Minibinder variants against the ribonuclease P protein component

The target was the ribonuclease P protein component from Crocinitomicaceae.

Target sequence: MNESFGKEYKLCSKKVMATVFEEGKTEKVYPFLLRYLAVDLRTNTRFQIVISVPKRKFKKAVDRNRIKRLIREAVRKKKYIIEEAITEEESQLALFLIYTSSQEESYQKIIDKIEALFLRLVENRA

Starting binder sequence: DYIEEVSDKFMYAIEEPDFKRALRMLTALEAELRRNGAKQSVISWVIQLKQFARRDVAEDEAAAQ

Modelled complex:
């Protein structure tokens, strides 16, 4: 299982983000909202992702960064769900993940919900 | 490019730290999208984020009592 999660997974293209915004599909598993689109990416990874944690109620940057790190770790552990489901013959995915809770959720809840979200993604991506 | 401009406005709104300001920005964006005939899936996406922003504002106001 490849658990590497470096910058090759980071979605940075404004054009790709705009296309996801315009054409994407949505999945929802509280506390996450996900918009995604099948696209051709310039990387060899099966997906790229941007993770948004709004500043609401996380007045200190350290608290927001901690939540973002927990989410990134959960994605790193569970990305195999996407990578095993999507073959080289299929387009890659661009993912825009938004954390919608006003509270700092536990890592266990975060990783369980990321798993559920990714399972829904692979089932519904057709 | 219009879609890139609108996508940037959306990104600014979801990163806005003030819940009430974020809600106003998303409301203005929805109105702009409707005026310009955007696809319903785009409008629905913005509405979902508005609903979370409304809930956050309501929860803040209830907790202050």
């Amino acid at each position: 299982m490849n658990e590497s999660f470096g910058k090759e997974y980071k979605l940075c293209s404004k054009k790709v983000m705009a296309t996801v915004f315009e054409e994407g599909k949505t999945e929802k598993v509280y506390p996450f909202l996900l918009r995604y689109l099948a696209v051709d990416l310039r990387t060899n990874t099966r997906f790229q992702i941007v993770i948004s944690v709004p500043k609401r109620k996380f007045k200190k940057a350290v608290d927001r960064n901690r939540i973002k790190r927990l989410i990134r770790e959960a994605v790193r552990k569970k990305k195999y769900i996407i990578e095993e489901a999507i073959t080289e013959e299929e387009s890659q995915l661009a993912l825009f993940l938004i954390y919608t809770s006003s509270q700092e959720e536990s890592y266990q809840k975060i990783i369980d919900k990321i798993e559920a979200l990714f399972l829904r993604l692979v089932e519904n991506r057709a | 490019d219009y879609i890139e401009e609108v996508s940037d406005k959306f990104m600014y709104a979801i990163e806005e730290p003030d819940f009430k300001r974020a809600l106003r920005m998303l409301t203005a964006l929805e109105a702009e999208l409707r005026r310009n005939g955007a696809k319903q899936s785009v409008i629905s996406w913005v509405i979902q984020l508005k609903q979370f922003a409304r809930r956050d504002v309501a929860e803040d106001e209830a907790a202050a009592q």

All structures and outcomes were computed predictions of the interface, and none was checked by experiment.

The first design, Glu4→Leu, ranked better than the starting binder. In helix 1, the glutamate had rested against target Ala18, whereas the leucine lay against target Lys14 and Lys15. The hydrocarbon stems of those lysines probably suited a nonpolar neighbor. Although binder Asp8 lost its salt bridge to target Lys14, this design became the parent for subsequent substitutions.

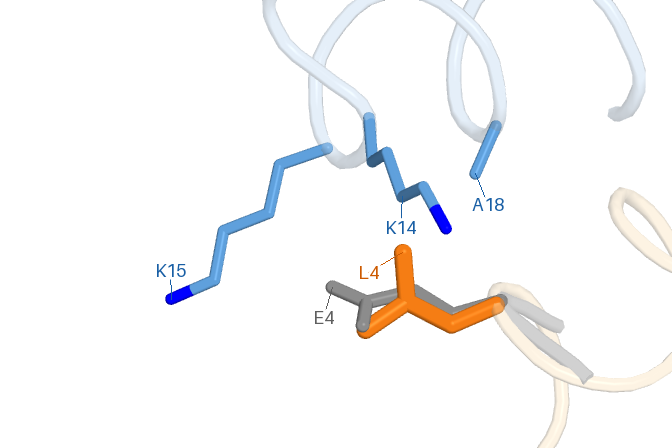
Glu4→Leu beside target Lys14, Lys15 and Ala18, with the old side chain in gray, the new one in orange and target residues in blue. Each close-up shows one of several predicted models, with close polar atoms joined by dashes; the description keeps to bonds found in a majority of the models.

Phe19→His, in helix 2, came out about level with the parent. Both rings leaned on target Arg56, and the histidine also hydrogen bonded to that residue's backbone. The added bond brought no evident benefit, perhaps because a polar group must give up bonds with water to form one. The parent was kept.

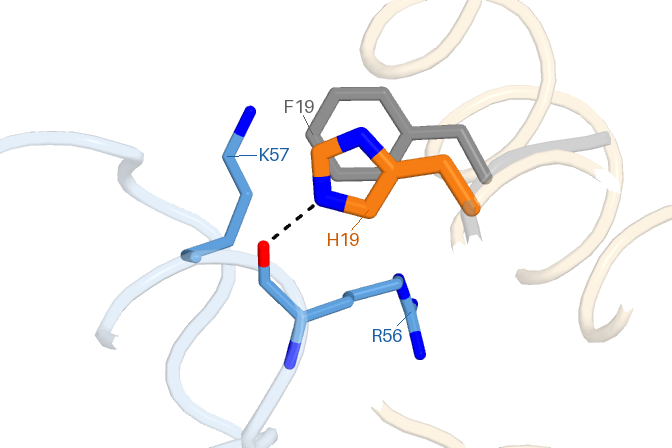
Phe19→His with target Arg56 and Lys57.

Ile3→Ala underperformed badly in silico and was dropped. From helix 1, the isoleucine had reached target Ala18, Phe21 and Glu22, while the alanine only grazed Ala18 and Glu22. A methyl group was apparently too short to cover this face of the target helix.

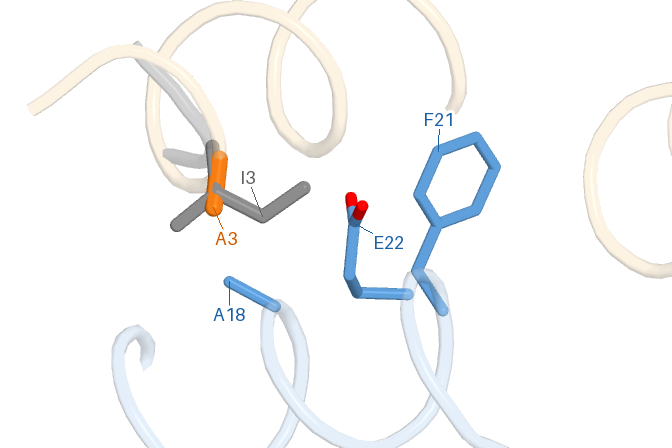
Ile3→Ala with target Ala18, Phe21 and Glu22.

Ala13→Lys was predicted to diminish binding sharply. The parent's alanine, in helix 1, made only a glancing contact with target Arg56. The lysine design could not be placed reliably on the target, so its contacts were unknown. Either added bulk or a positive charge near the arginine could have been responsible, and alanine was retained.

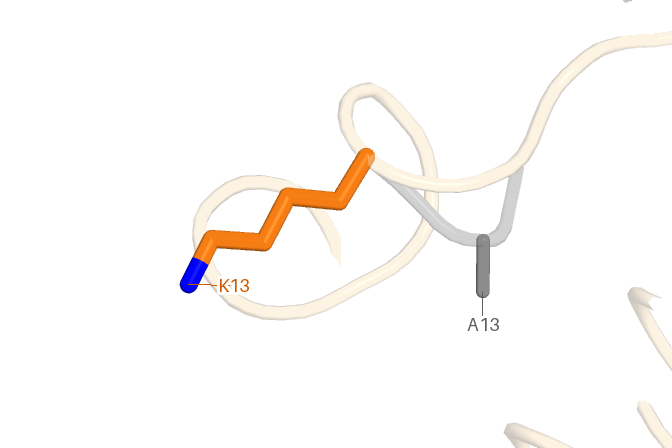
Ala13→Lys laid onto the parent's pose, with no target residue near enough to be drawn.

Ala13→Glu, with the opposite charge, also ranked far worse than the parent. Again the prediction settled on no dependable binding geometry, even though glutamate could in principle pair with target Arg56. Since both charges fared poorly, simple repulsion was an unlikely explanation. More plausibly, the position needed a small or uncharged residue, possibly for the binder's own fold.

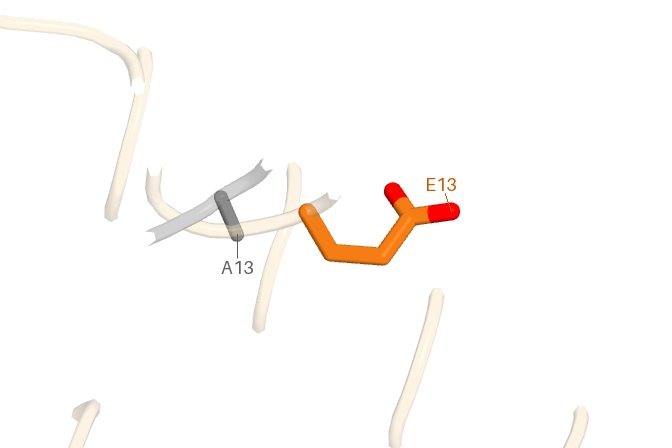
Ala13→Glu superimposed on the parent's pose, with no target residue within drawing distance.

Phe10→Ile outperformed the parent in silico by a wide margin. The phenylalanine in helix 1 had touched target Phe21 and Phe96, and the isoleucine kept only Phe21. Elsewhere, binder Met11 met target Phe21, binder Lys39 met target Glu22, and the backbone of binder Ala13 hydrogen bonded to target Arg56. Binder Val6, Ser7 and Val46 all lost contact with target Phe21. The smaller, branched side chain may have let the helices settle differently around that ring. This design became the parent.

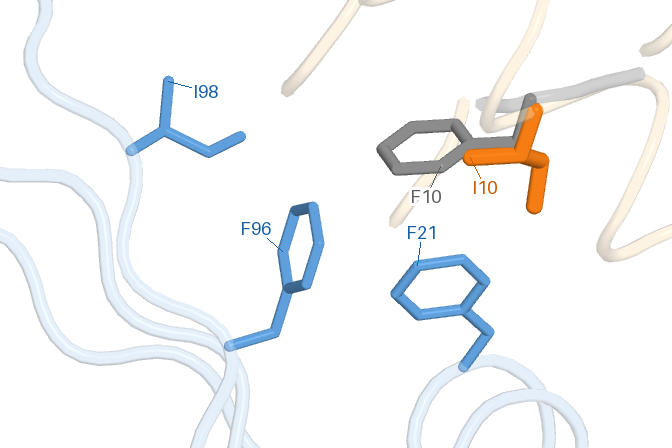
Phe10→Ile with target Phe21, Phe96 and Ile98.

At the same position, Ile10→Met came out behind in the prediction. Methionine still reached target Phe21, but binder Val42 lost its contact with that ring, and binder Gln48 lost both its packing and its hydrogen bond with target Thr26. Being hydrophobic was seemingly not enough here, and isoleucine's compact shape may have supported the nearby packing better than a flexible chain or an aromatic ring. Ile10 stayed.

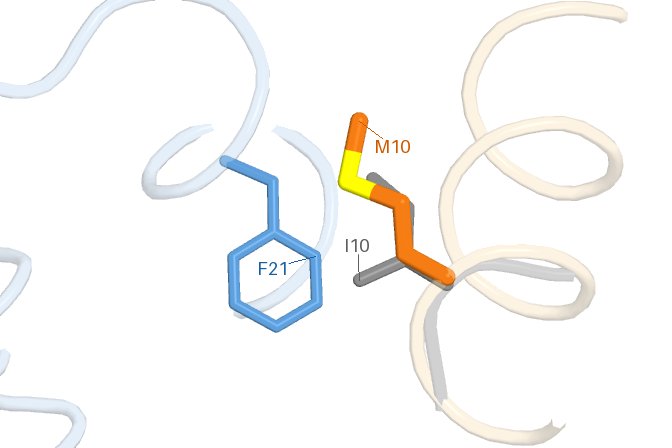
Ile10→Met next to target Phe21.

Ile14→Lys was expected to hurt binding severely and was not carried forward. In the parent, this helix 1 isoleucine sat against target Phe96 and Ile98, with its backbone hydrogen bonded to target Arg56. The variant gave no trustworthy model of the complex. A likely cause was the cost of burying a charge against the nonpolar face of the target's sheet.

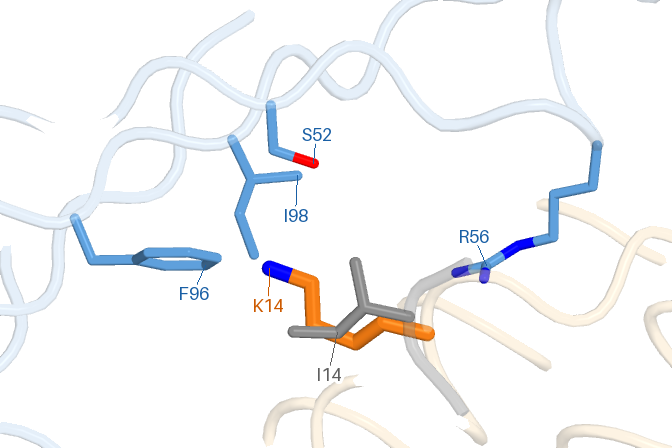
Ile14→Lys laid onto the parent's pose, with target Ser52, Arg56, Phe96 and Ile98.

Phe19→Ser was predicted to boost binding. Where the phenylalanine had pressed against target Arg56, the serine scarcely reached it. Binder Ile14 gained contact with target Ile98, binder Arg55 hydrogen bonded to the backbone of target Thr100, and the backbone of binder Asp56 bonded to target Lys57. Hydrogen bonds were lost from the backbones of binder Ala13 and Ile14 to target Arg56, and from binder Gln48 to target Thr26. Given that histidine had changed little, removing the ring altogether may have let helix 3 engage the target's loops. This design became the parent.

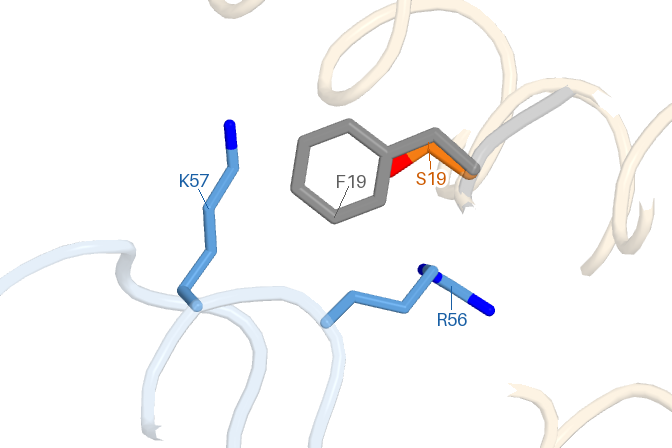
Phe19→Ser with target Arg56 and Lys57.

Trp45→Phe left the ranking essentially unchanged. The tryptophan in helix 3 had spanned target Phe21, Thr26, Leu33, Arg35 and Ile98, of which phenylalanine kept Phe21 and Arg35. Binder Ile14 and Phe52 also parted from target Ile98, and binder Ser41 lost its bond to the backbone of target Glu22, while binder Ser7 gained contact with target Phe21. The smaller ring perhaps preserved the contacts that mattered most. The parent kept Trp45.

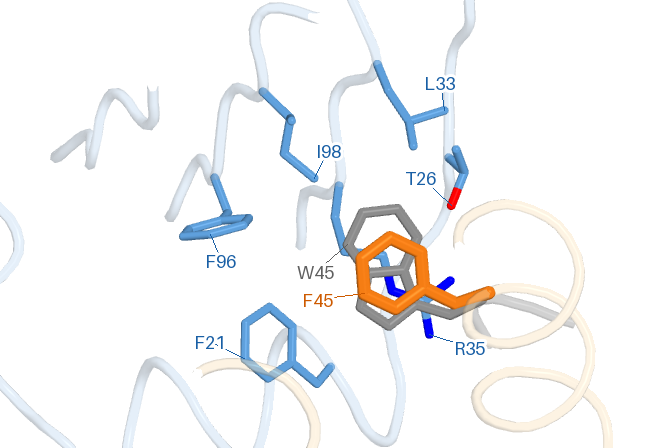
Trp45→Phe among target Phe21, Thr26, Leu33, Arg35, Phe96 and Ile98.

With Ile3→Arg, the design performed much like the parent and was not adopted. Arginine preserved the isoleucine's packing against target Ala18 and Glu22, and added a hydrogen bond to target Thr19 and salt bridges to target Glu22 and Glu23. Taken with the alanine result, this suggested that the position mainly needed enough side chain to cover the target helix, and that the polar bonds added little on balance.

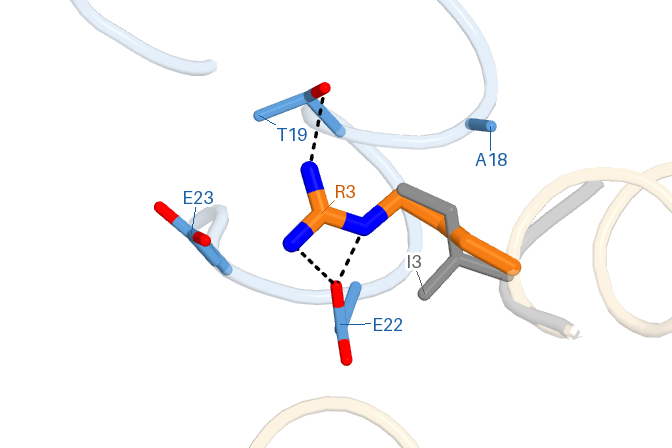
Ile3→Arg with target Ala18, Thr19, Glu22 and Glu23.

Asp56→Glu, in helix 3, was expected neither to help nor to hurt. Both acids formed a salt bridge with target Arg56, touched target Lys57 and bonded to it through their backbone. The longer glutamate also lay along Arg56, which gained hydrogen bonds with the backbones of binder Ala13, Ile14 and Glu16. However, binder Phe52 left target Arg56 and Ile98, and binder Glu59 lost its bond to target Ser102. Gains and losses appeared to cancel, and the aspartate remained.

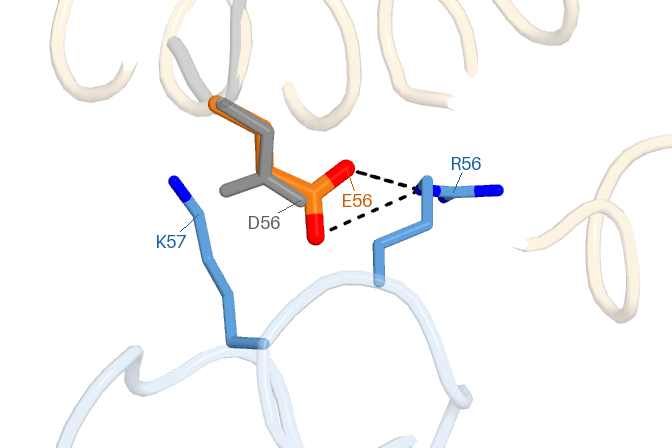
Binder Asp56→Glu with target Arg56 and Lys57.

Ala22→Trp ranked worse than the parent and was set aside. Either residue at this helix 2 position contacted target Arg56. With tryptophan, binder Phe52 lost target Pro54 and Arg56, and binder Trp45 lost target Thr26. New hydrogen bonds linked the backbones of binder Ile14 and Glu16 to target Arg56, and binder Glu15 to target Ser52. The large ring may have disturbed the packing of helix 3 more than those bonds could repay.

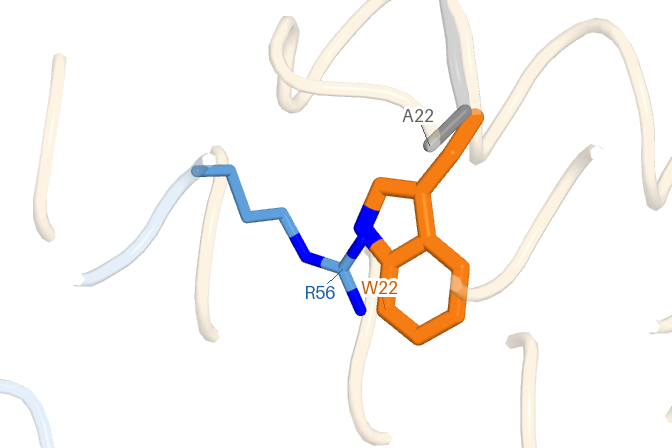
Ala22→Trp beside target Arg56.

Met11→Val made no appreciable difference in silico. The methionine in helix 1 had lain against target Phe21 and Phe96, while valine touched target Met17 and Phe21. Binder Ser7 also met target Phe21, and hydrogen bonds formed from the backbone of binder Ala13 to target Arg56 and from binder Gln48 to target Lys28. Either nonpolar residue seemed adequate here, and the parent was unchanged.

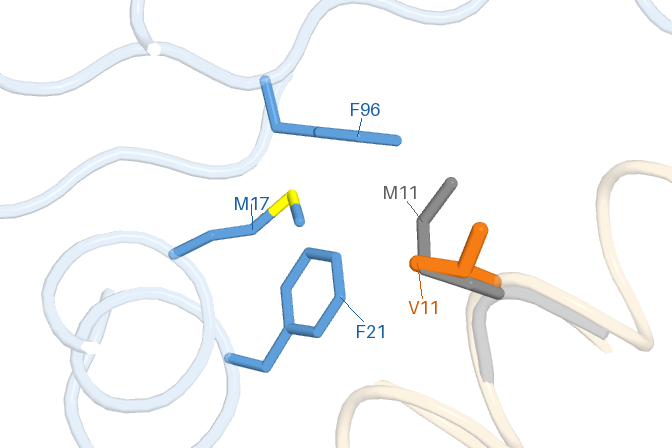
Met11→Val with target Met17, Phe21 and Phe96.

Ile14→Val ranked alongside the parent and did not replace it. Shorter by one carbon, valine held on to target Ile98 but no longer reached target Phe96, while binder Ser7 gained contact with target Phe21. In contrast to lysine, it kept the position nonpolar, which probably mattered more than exact length.

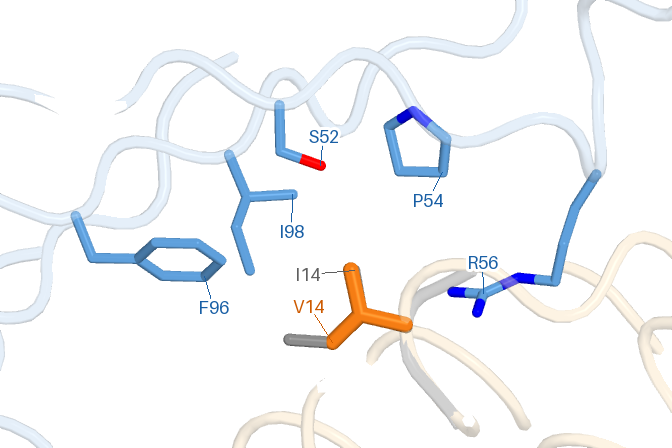
Ile14→Val with target Ser52, Pro54, Arg56, Phe96 and Ile98.

Ser41→Gln came out roughly even in the prediction. The serine in helix 3 had hydrogen bonded to the backbones of target Glu22 and Gly24 and to target Arg35. Glutamine retained only the bond from its own backbone to Arg35, suggesting that the serine's other bonds contributed little net benefit. Ser41 was kept.

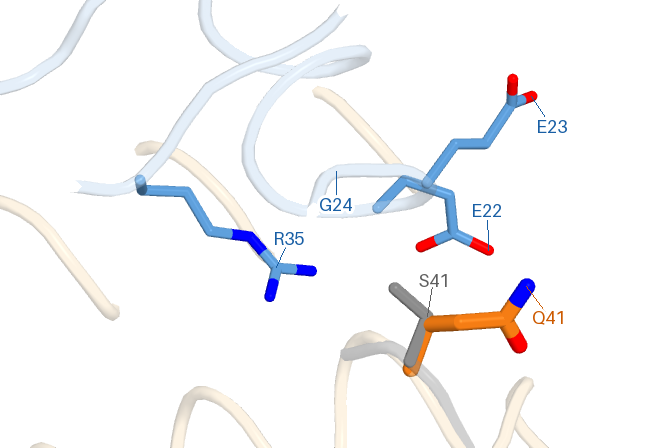
Ser41→Gln with target Glu22, Glu23, Gly24 and Arg35.

The best design overall carried Glu4→Leu/Phe10→Ile/Phe19→Ser. It ranked far better than the starting binder, and its interface was predicted with confidence.

Final binder sequence: DYILEVSDKIMYAIEEPDSKRALRMLTALEAELRRNGAKQSVISWVIQLKQFARRDVAEDEAAAQ

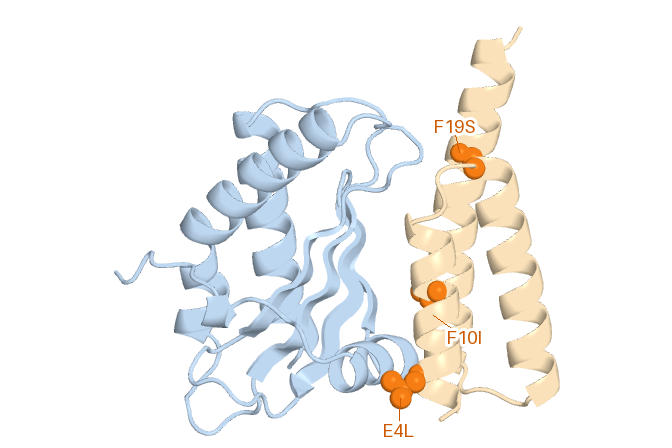
The whole final complex, with the target in pale blue, the binder in pale orange and the side chains that differ from the start as orange spheres.

The predictions favored well-fitted nonpolar packing around target Phe21, Phe96 and Ile98. On the binder, that meant isoleucine over phenylalanine or methionine at position 10, methionine or valine at 11, isoleucine or valine at 14, and either tryptophan or phenylalanine at 45. Along the target helix, they favored leucine over glutamate at binder position 4, and a side chain at 3 large enough to cover target Ala18 and Glu22, whether isoleucine or arginine.

Near target Arg56, the predictions preferred small binder residues: Ala13, Ser19 and Ala22. In the final model, binder Phe52 rested against this loop, and binder Asp56, Glu59 and Asp60 formed salt bridges with target Arg56 or Lys57, though no design tested removing that ring or those charges. The binder changes to avoid were shrinking position 3 to alanine, placing a long charged residue at 13 or lysine at 14, and putting a bulky ring at 22. Extra hydrogen bonds or salt bridges were not in themselves enough to improve predicted binding.